# Varying a minibinder against a bacterial HepT-like protein

The target is a bacterial HepT-like domain-containing protein.

Target sequence: MDKGAFAVLEAELRARAWDISRIGGRIEERLDTFAHSAEGVDSMGYQLHNLYGAFEQLFEEVARFFENQIDEARYHADMIRRMQLEIEGIRPALLAAETASDLDELRRFRHLFRHAYTADLDSDKVADLAAKAVCIQRDFAQDFERFLALLRPE

Starting minibinder sequence: MPLTPQAEDQLQLAKFRQQRIEEVTREIRAAERSPSATAEELAGLRRDRRNYRKAYRIAMRWFRRLLA

Here is the predicted structure of the unmutated complex.
């Protein structure tokens, strides 16, 4: 990879990773207190929705940079599956299998939150997912640094 | 003065809910003009809008209480 192109890519991806980390920090700060009220549960649901949205922005940057080179009209796998796969001669895999599996759960929650909405989020399910989101963020940080290290020009 | 974290969270949630109301209202207007939109599709969009409006009012109510 061209050294200048990598520098631009790294800067953009690290900005997206910072957004992920910032939202993860908000979730972590609220873990012990959010479930005390319906207001807190709703706010945590919104933070979880935003967390996946931030991952999606990073994945879209990766796809935009690498996958417009793919000749096929489509590599039609969904976004998480695409990020889990190495594309030979183009890019390494971004996500480890464990990270991908956990992100799929977060994505399903975001879809529910956006479309079904109202009322009565299950506070136990929100709590379970919030705790998992902290682990996802940590595991992703390792996946992300490995990805950049494999791309870095000599 | 800066908002407390709880008040800021509720304000941001209310803004999100407002954006969803605007989005679904545009979808309703497009469906009303479309010869291919079904009555079931339109009823679903209107139900979603009602739900988002309710959710917006709840978030704004909490926001106002948290300012007090």
């Amino acid at each position: 990879m061209d050294k200048g192109a990598f520098a631009v890519l790294e800067a953009e991806l690290r900005a997206r990773a910072w957004d992920i980390s910032r939202i993860g920090g908000r979730i972590e700060e609220r873990l012990d207190t959010f479930a005390h009220s319906a207001e807190g549960v709703d706010s945590m649901g919104y933070q979880l929705h935003n967390l996946y949205g931030a991952f999606e922005q990073l994945f879209e940057e990766v796809a935009r940079f690498f996958e417009n080179q793919i000749d096929e009209a489509r590599y039609h796998a969904d976004m998480i599956r695409r990020m889990q796969l190495e594309i030979e001669g183009i890019r390494p895999a971004l996500l480890a299998a464990e990270t991908a599996s956990d992100l799929d759960e977060l994505r399903r929650f975001r879809h529910l939150f956006r479309h079904a909405y109202t009322a009565d989020l299950d506070s136990d399910k929100v709590a379970d997912l919030a705790a998992k989101a902290v682990c996802i963020q940590r595991d992703f940080a390792q996946d992300f640094e490995r990805f950049l290290a494999l791309l870095r020009p000599e | 003065m800066p908002l407390t974290p709880q008040a800021e969270d509720q304000l941001q949630l209310a803004k999100f809910r407002q954006q969803r109301i605007e989005e679904v209202t545009r979808e309703i207007r497009a469906a009303e003009r479309s010869p291919s939109a079904t009555a079931e599709e339109l009823a679903g969009l209107r139900r979603d809008r009602r739900n988002y409006r309710k959710a917006y009012r709840i978030a704004m109510r909490w926001f106002r209480r948290l300012l007090a």

Nothing was measured in an assay; every structure and every effect on binding is a model's prediction.

## Trial 1: R17V

Relative to the starting design, R17V made the predicted interaction with the target much weaker. Binder R17, on helix 1, had only grazed target F113, yet with valine there the binder could not be placed reliably. That slight contact does not explain so large a loss. Valine is short and branched near the backbone, so it may have cost both reach and helix stability. R17 was kept.

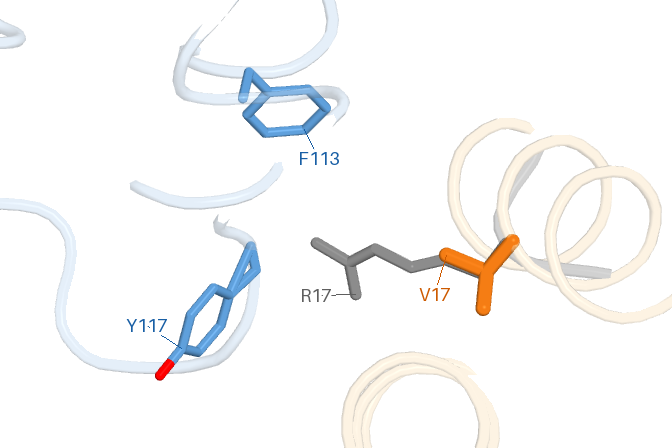
R17V overlaid on the earlier pose near target F113 and Y117, with the old side chain gray, the new one orange and target residues blue. Throughout, dashed lines are the polar contacts of just the one model drawn; a bond that most other predictions lack is treated as absent in the text.

## Trial 2: Q10E+F16L+W62N

The Q10E+F16L+W62N substitutions sharply reduced predicted affinity and were dropped. On helix 1, binder Q10 had hydrogen-bonded to target S43 and the backbone of E39, while binder F16 had nestled among target Y46, H49, F113 and R114. Binder W62, on helix 2, had rested against target E39. The variant gave no dependable binding geometry. Glutamate may have been repelled by E39, and the two smaller side chains may have covered less surface, but this trial could not separate those effects.

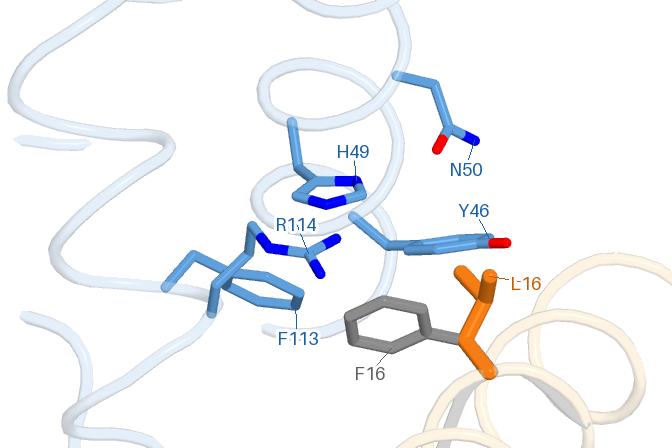
F16L overlaid on the earlier pose, with target Y46, H49, N50, F113 and R114.

## Trial 3: E23Q

With the best design so far as the baseline, E23Q left computed affinity about level. Binder E23, on helix 1, had brushed target R114, and glutamine made no lasting contact. Binder D9 and Q10 also lost contacts with target S43, at no evident cost. The negative charge at position 23 seemed to contribute little, and the substitution was not adopted.

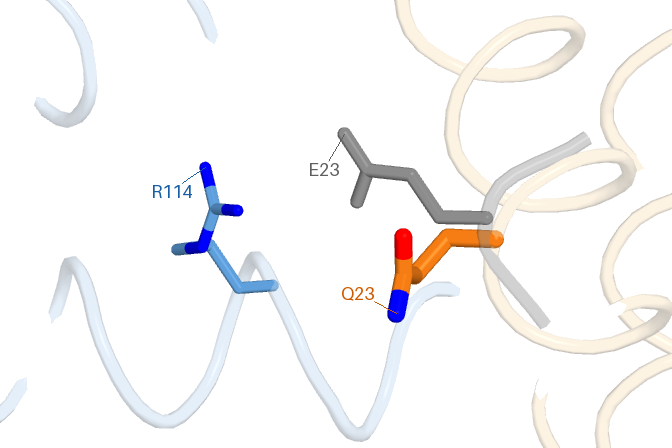
E23Q beside target R114.

## Trial 4: Q10M+D48E+W62R

Relative to the best design so far, Q10M+D48E+W62R made the modelled interaction weaker, and the set was discarded. Its placement on the target was uncertain. Methionine cannot reproduce the side-chain hydrogen bonds of binder Q10, and arginine lacks the broad ring that binder W62 had laid against target E39. Binder D48, on helix 2, had no regular partner on the target, making it a less likely cause, though not an excluded one.

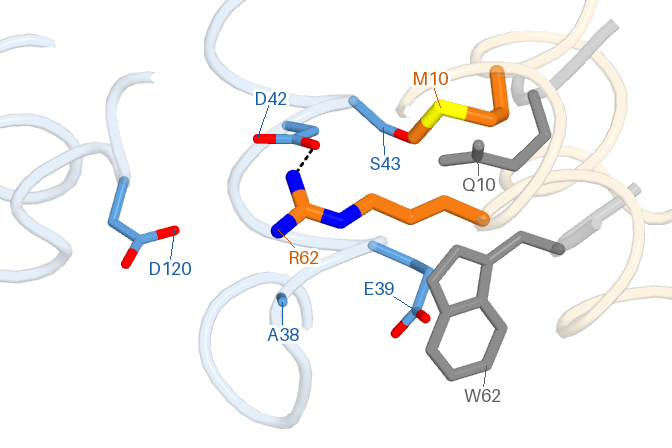
W62R and Q10M, with target A38, E39, D42, S43 and D120.

## Trial 5: F16L

The F16L substitution greatly reduced predicted affinity. One part of trial 2 was therefore damaging by itself, although that does not clear the other two. The binder's phenylalanine had fitted against target Y46, H49, F113 and R114, whereas leucine yielded no trustworthy arrangement of the complex. Both are hydrophobic, which suggests that this largely aromatic patch needs the size and flat face of a ring. F16 stayed.

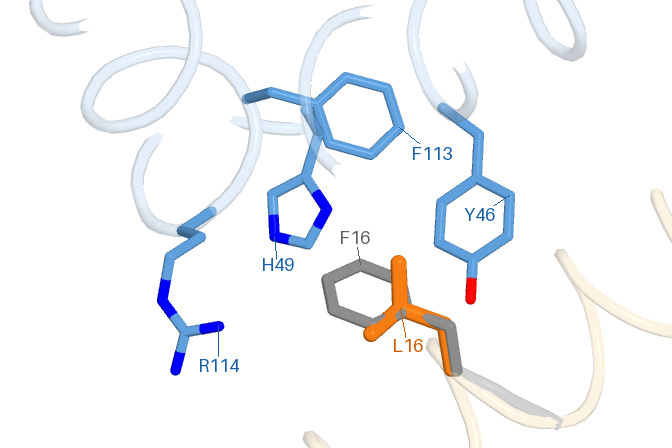
F16L overlaid on the earlier pose among target Y46, H49, F113 and R114.

## Trial 6: N51Y

With the best design so far as the baseline, N51Y lowered expected affinity and was set aside. Binder N51, on helix 2, had made only glancing contact with target Y117. The variant's position was too uncertain to show whether the two tyrosines met. The larger side chain may have crowded this edge of the interface, but the contacts do not settle the cause.

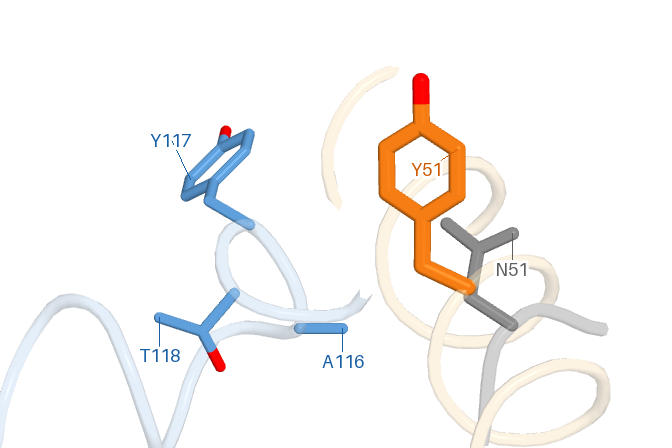
N51Y near target A116, Y117 and T118.

## Trial 7: Q12W

Relative to the best design so far, Q12W made the predicted interaction far weaker. Binder Q12, on helix 1, had just reached target Y46, and the tryptophan variant found no convincing fit. An aromatic neighbour does not guarantee room for another ring, and tryptophan may simply have been too bulky here. The starting design remained in place.

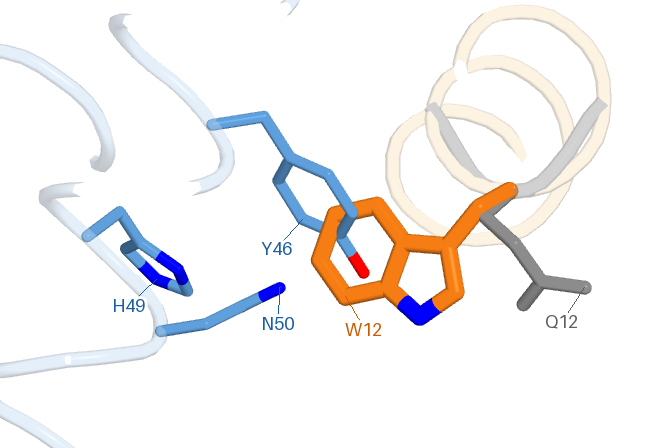
Q12W overlaid on the earlier pose near target Y46, H49 and N50.

## Trial 8: I58R

The I58R substitution enhanced predicted affinity and was carried forward. Binder I58, on helix 2, had made no consistent contact. Arginine formed a salt bridge with target D42 and a hydrogen bond to the backbone of target A119, so its length and positive charge probably let it use an acidic site that isoleucine could not. Helix 1 gained contacts too: binder Q10 added a hydrogen bond to target E39, and binder R17 settled against target F113 and hydrogen-bonded to its backbone.

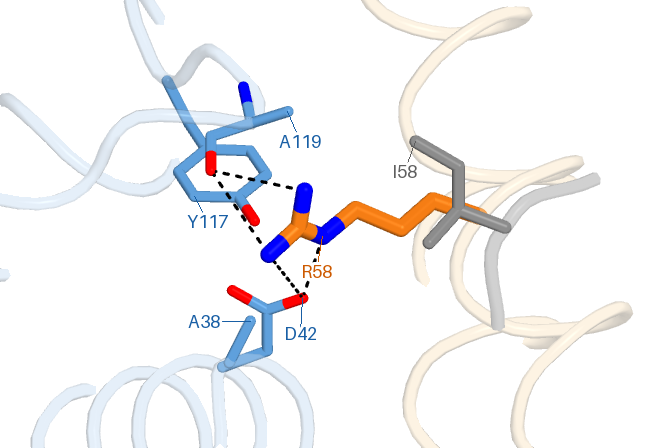
I58R with target A38, D42, Y117 and A119.

## Trial 9: D9Q+D48S+W62R

With the I58R design as the baseline, D9Q+D48S+W62R lowered modelled affinity steeply and was not kept. Binder D9, on helix 1, had formed a salt bridge with target R30 and a hydrogen bond with S43. Binder W62 had lain against target A38 and E39, while binder D48 still lacked a partner. No reliable complex emerged for the variant. Losing the charge at position 9 or the ring at position 62 could have been responsible, but neither change was tested alone.

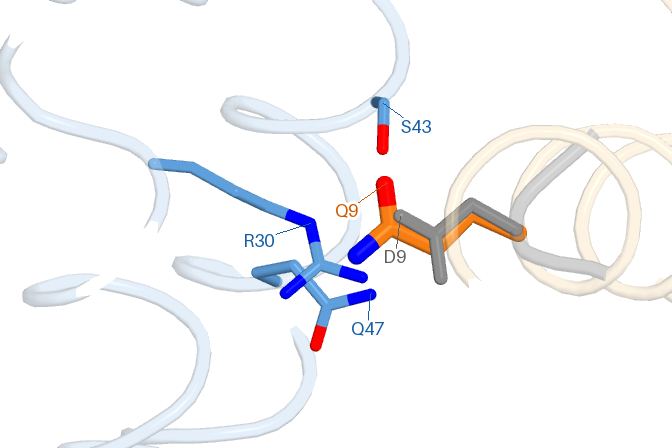
D9Q overlaid on the earlier pose near target R30, S43 and Q47.

## Trial 10: P5F+Q6R+R20D

Relative to the best design so far, P5F+Q6R+R20D made the computed interaction stronger, and all three helix 1 substitutions were carried forward. Binder P5 had skimmed target R30, and phenylalanine now leaned against it. Binder Q6 had scarcely met target E39, and arginine formed a salt bridge with it. Binder R20 had held a positive charge near target R114, and aspartate turned that likely repulsion into another salt bridge.

Hydrogen bonds from binder Q10 to target E39 and from binder R58 to the target A119 backbone were lost. Better charge matching plausibly outweighed those losses, though no single substitution can take the credit.

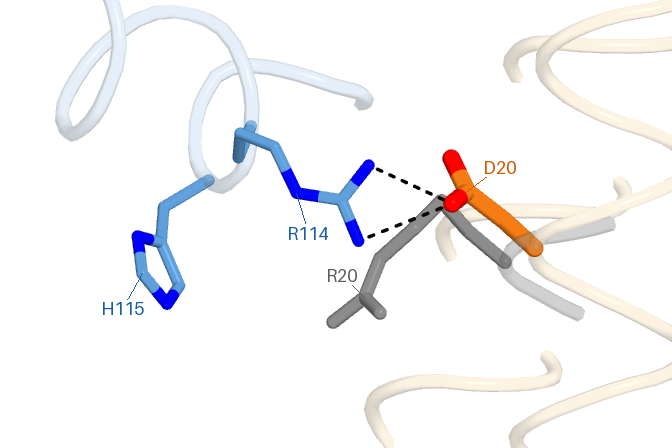
R20D beside target R114 and H115.

## Trial 11: Q10M

The Q10M substitution severely reduced predicted affinity. Binder Q10 had still sat against target E39, hydrogen-bonding to its backbone and to target S43; with methionine, the binding mode became unclear. The two side chains are similar in size, so the missing amide was the likely problem. That reading also fits Q10E in trial 2, because charged glutamate cannot donate hydrogen bonds from its side chain. Q10 was retained.

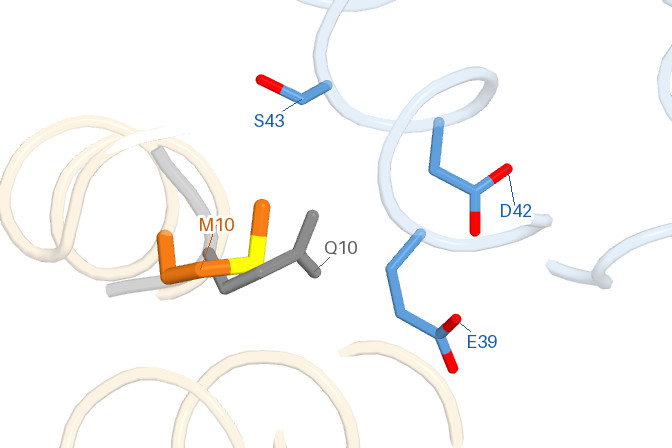
Q10M with target E39, D42 and S43.

## Trial 12: L13K

With the best design so far as the baseline, L13K lowered expected affinity by a wide margin and was rejected. Binder L13, on helix 1, had been tucked against target D42, Y46 and F113, and the lysine variant could not be positioned with confidence. Although D42 offered an opposite charge, burying lysine beside aromatic rings probably cost more in lost hydration than a salt bridge could repay.

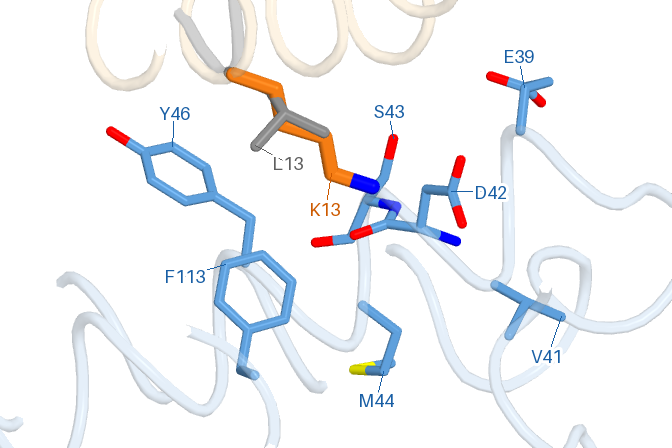
L13K overlaid on the earlier pose, with target E39, V41, D42, S43, M44, Y46 and F113.

## Trial 13: D20Q

Relative to the best design so far, D20Q made the predicted interaction stronger and was carried forward. The binder exchanged its salt bridge with target R114 for a hydrogen bond to that residue's backbone, and binder R6 gained close contact with target E39. In the starting design, R20 had also reached this backbone, but had brought like charges together. Glutamine, longer than aspartate and uncharged, may have supplied the hydrogen bond without the repulsion. A salt bridge is not automatically the best contact available.

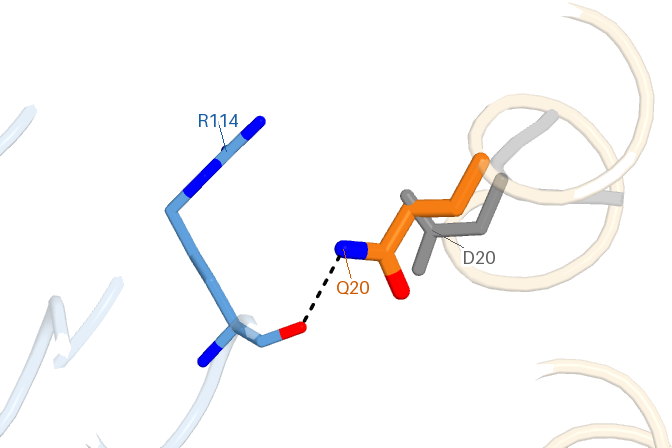
D20Q beside target R114.

## Trial 14: Y52F

The Y52F substitution was roughly neutral with respect to modelled affinity. Binder Y52, on helix 2, had by this stage only lightly touched target R114 and H115. Phenylalanine lay more closely against target H115 and A116, without a clear benefit. The tyrosine hydroxyl appeared dispensable in this design, but the substitution was not adopted.

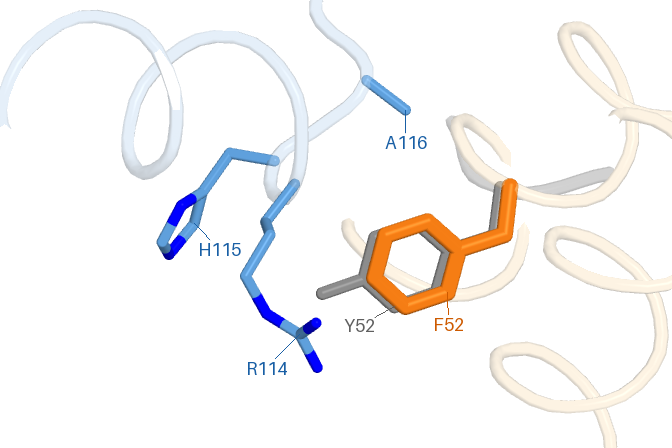
Y52F with target R114, H115 and A116.

## Trial 15: Q12G+R17Y+R58K

With the best design so far as the baseline, Q12G+R17Y+R58K lowered predicted affinity drastically and was discarded. Binder G12 made a backbone hydrogen bond to target Y46, which glutamine had only grazed. Binder Y17 rested on target T118, giving up arginine's contacts with target F113. Binder K58 kept the salt bridge to target D42 but not the one R58 had by then formed with target D120.

Elsewhere, binder L13, Y52 and W62 gained contacts, while R6 lost its close fit to target E39 and Q20 its bond to the target R114 backbone. The lost arginine contacts and glycine's tendency to loosen helices may each have contributed.

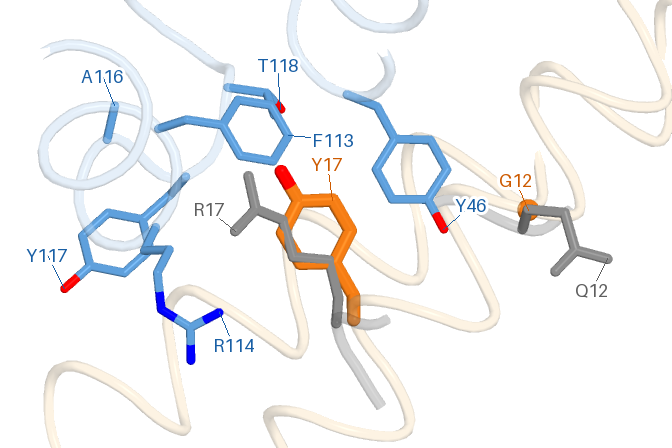
R17Y and Q12G, with target Y46, F113, R114, A116, Y117 and T118.

## Trial 16: R6H

Relative to the best design so far, R6H made the computed interaction weaker. Binder R6 had lain along target E39 and formed a salt bridge with it, whereas histidine, like the original glutamine, hardly reached it. Histidine is shorter and mostly uncharged at neutral pH, which suggests that this position benefits from length and positive charge. R6 was kept.

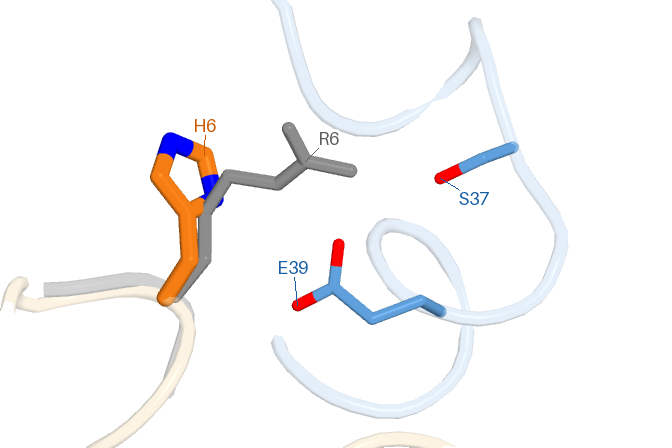
R6H near target S37 and E39.

## Trial 17: F5W

The F5W substitution was about neutral with respect to predicted affinity and was not carried forward. In the best design so far, binder F5 made only faint contact with target E29 and R30. Tryptophan sat more fully against R30, but extra contact at this apparently peripheral site seemed to matter little.

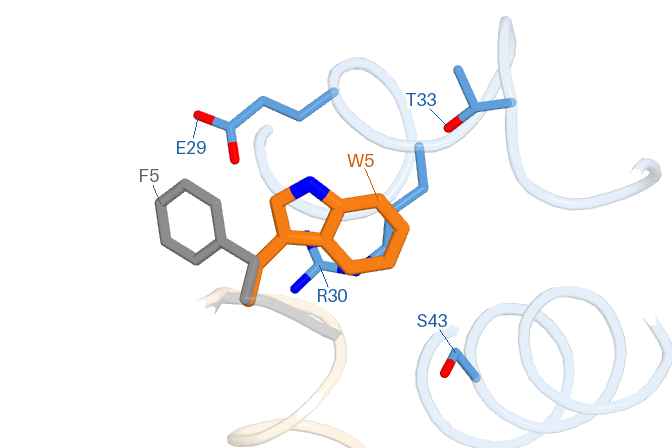
F5W with target E29, R30, T33 and S43.

## The best design and what the predictions favor

The best design overall came from trial 13. It differed from the start by P5F+Q6R+R20Q+I58R and was predicted to bind far better, with a confidently modelled interface.

Final minibinder sequence: MPLTFRAEDQLQLAKFRQQQIEEVTREIRAAERSPSATAEELAGLRRDRRNYRKAYRRAMRWFRRLLA

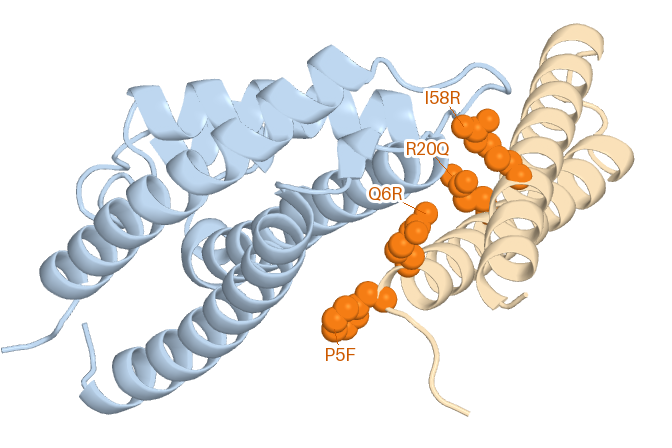
The whole final complex, with the target pale blue, the binder pale orange and side chains that differ from the start shown as orange spheres.

The predictions favor a hydrophobic centre on binder helix 1: leucine at position 13 against target Y46 and F113, and an aromatic ring at 16 among target Y46, H49, F113 and R114. Around it they favor side chains that donate hydrogen bonds to the target's backbone, namely binder Q10 to E39, R17 to F113 and Q20 to R114.

They also favor matched charges, with arginine at binder position 6 for target E39 and at 58 for target D42 and D120. Binder D9 paired with target R30, and binder W62 and L66 lay against target E39, though D9 and W62 were changed only in combinations and L66 was never varied.

The models tolerated conservative substitutions at binder positions 5, 23 and 52. They argue against removing the amide at 10, placing lysine at 13, shrinking 16 or 17, using histidine at 6, or adding bulky rings at 12 or 51.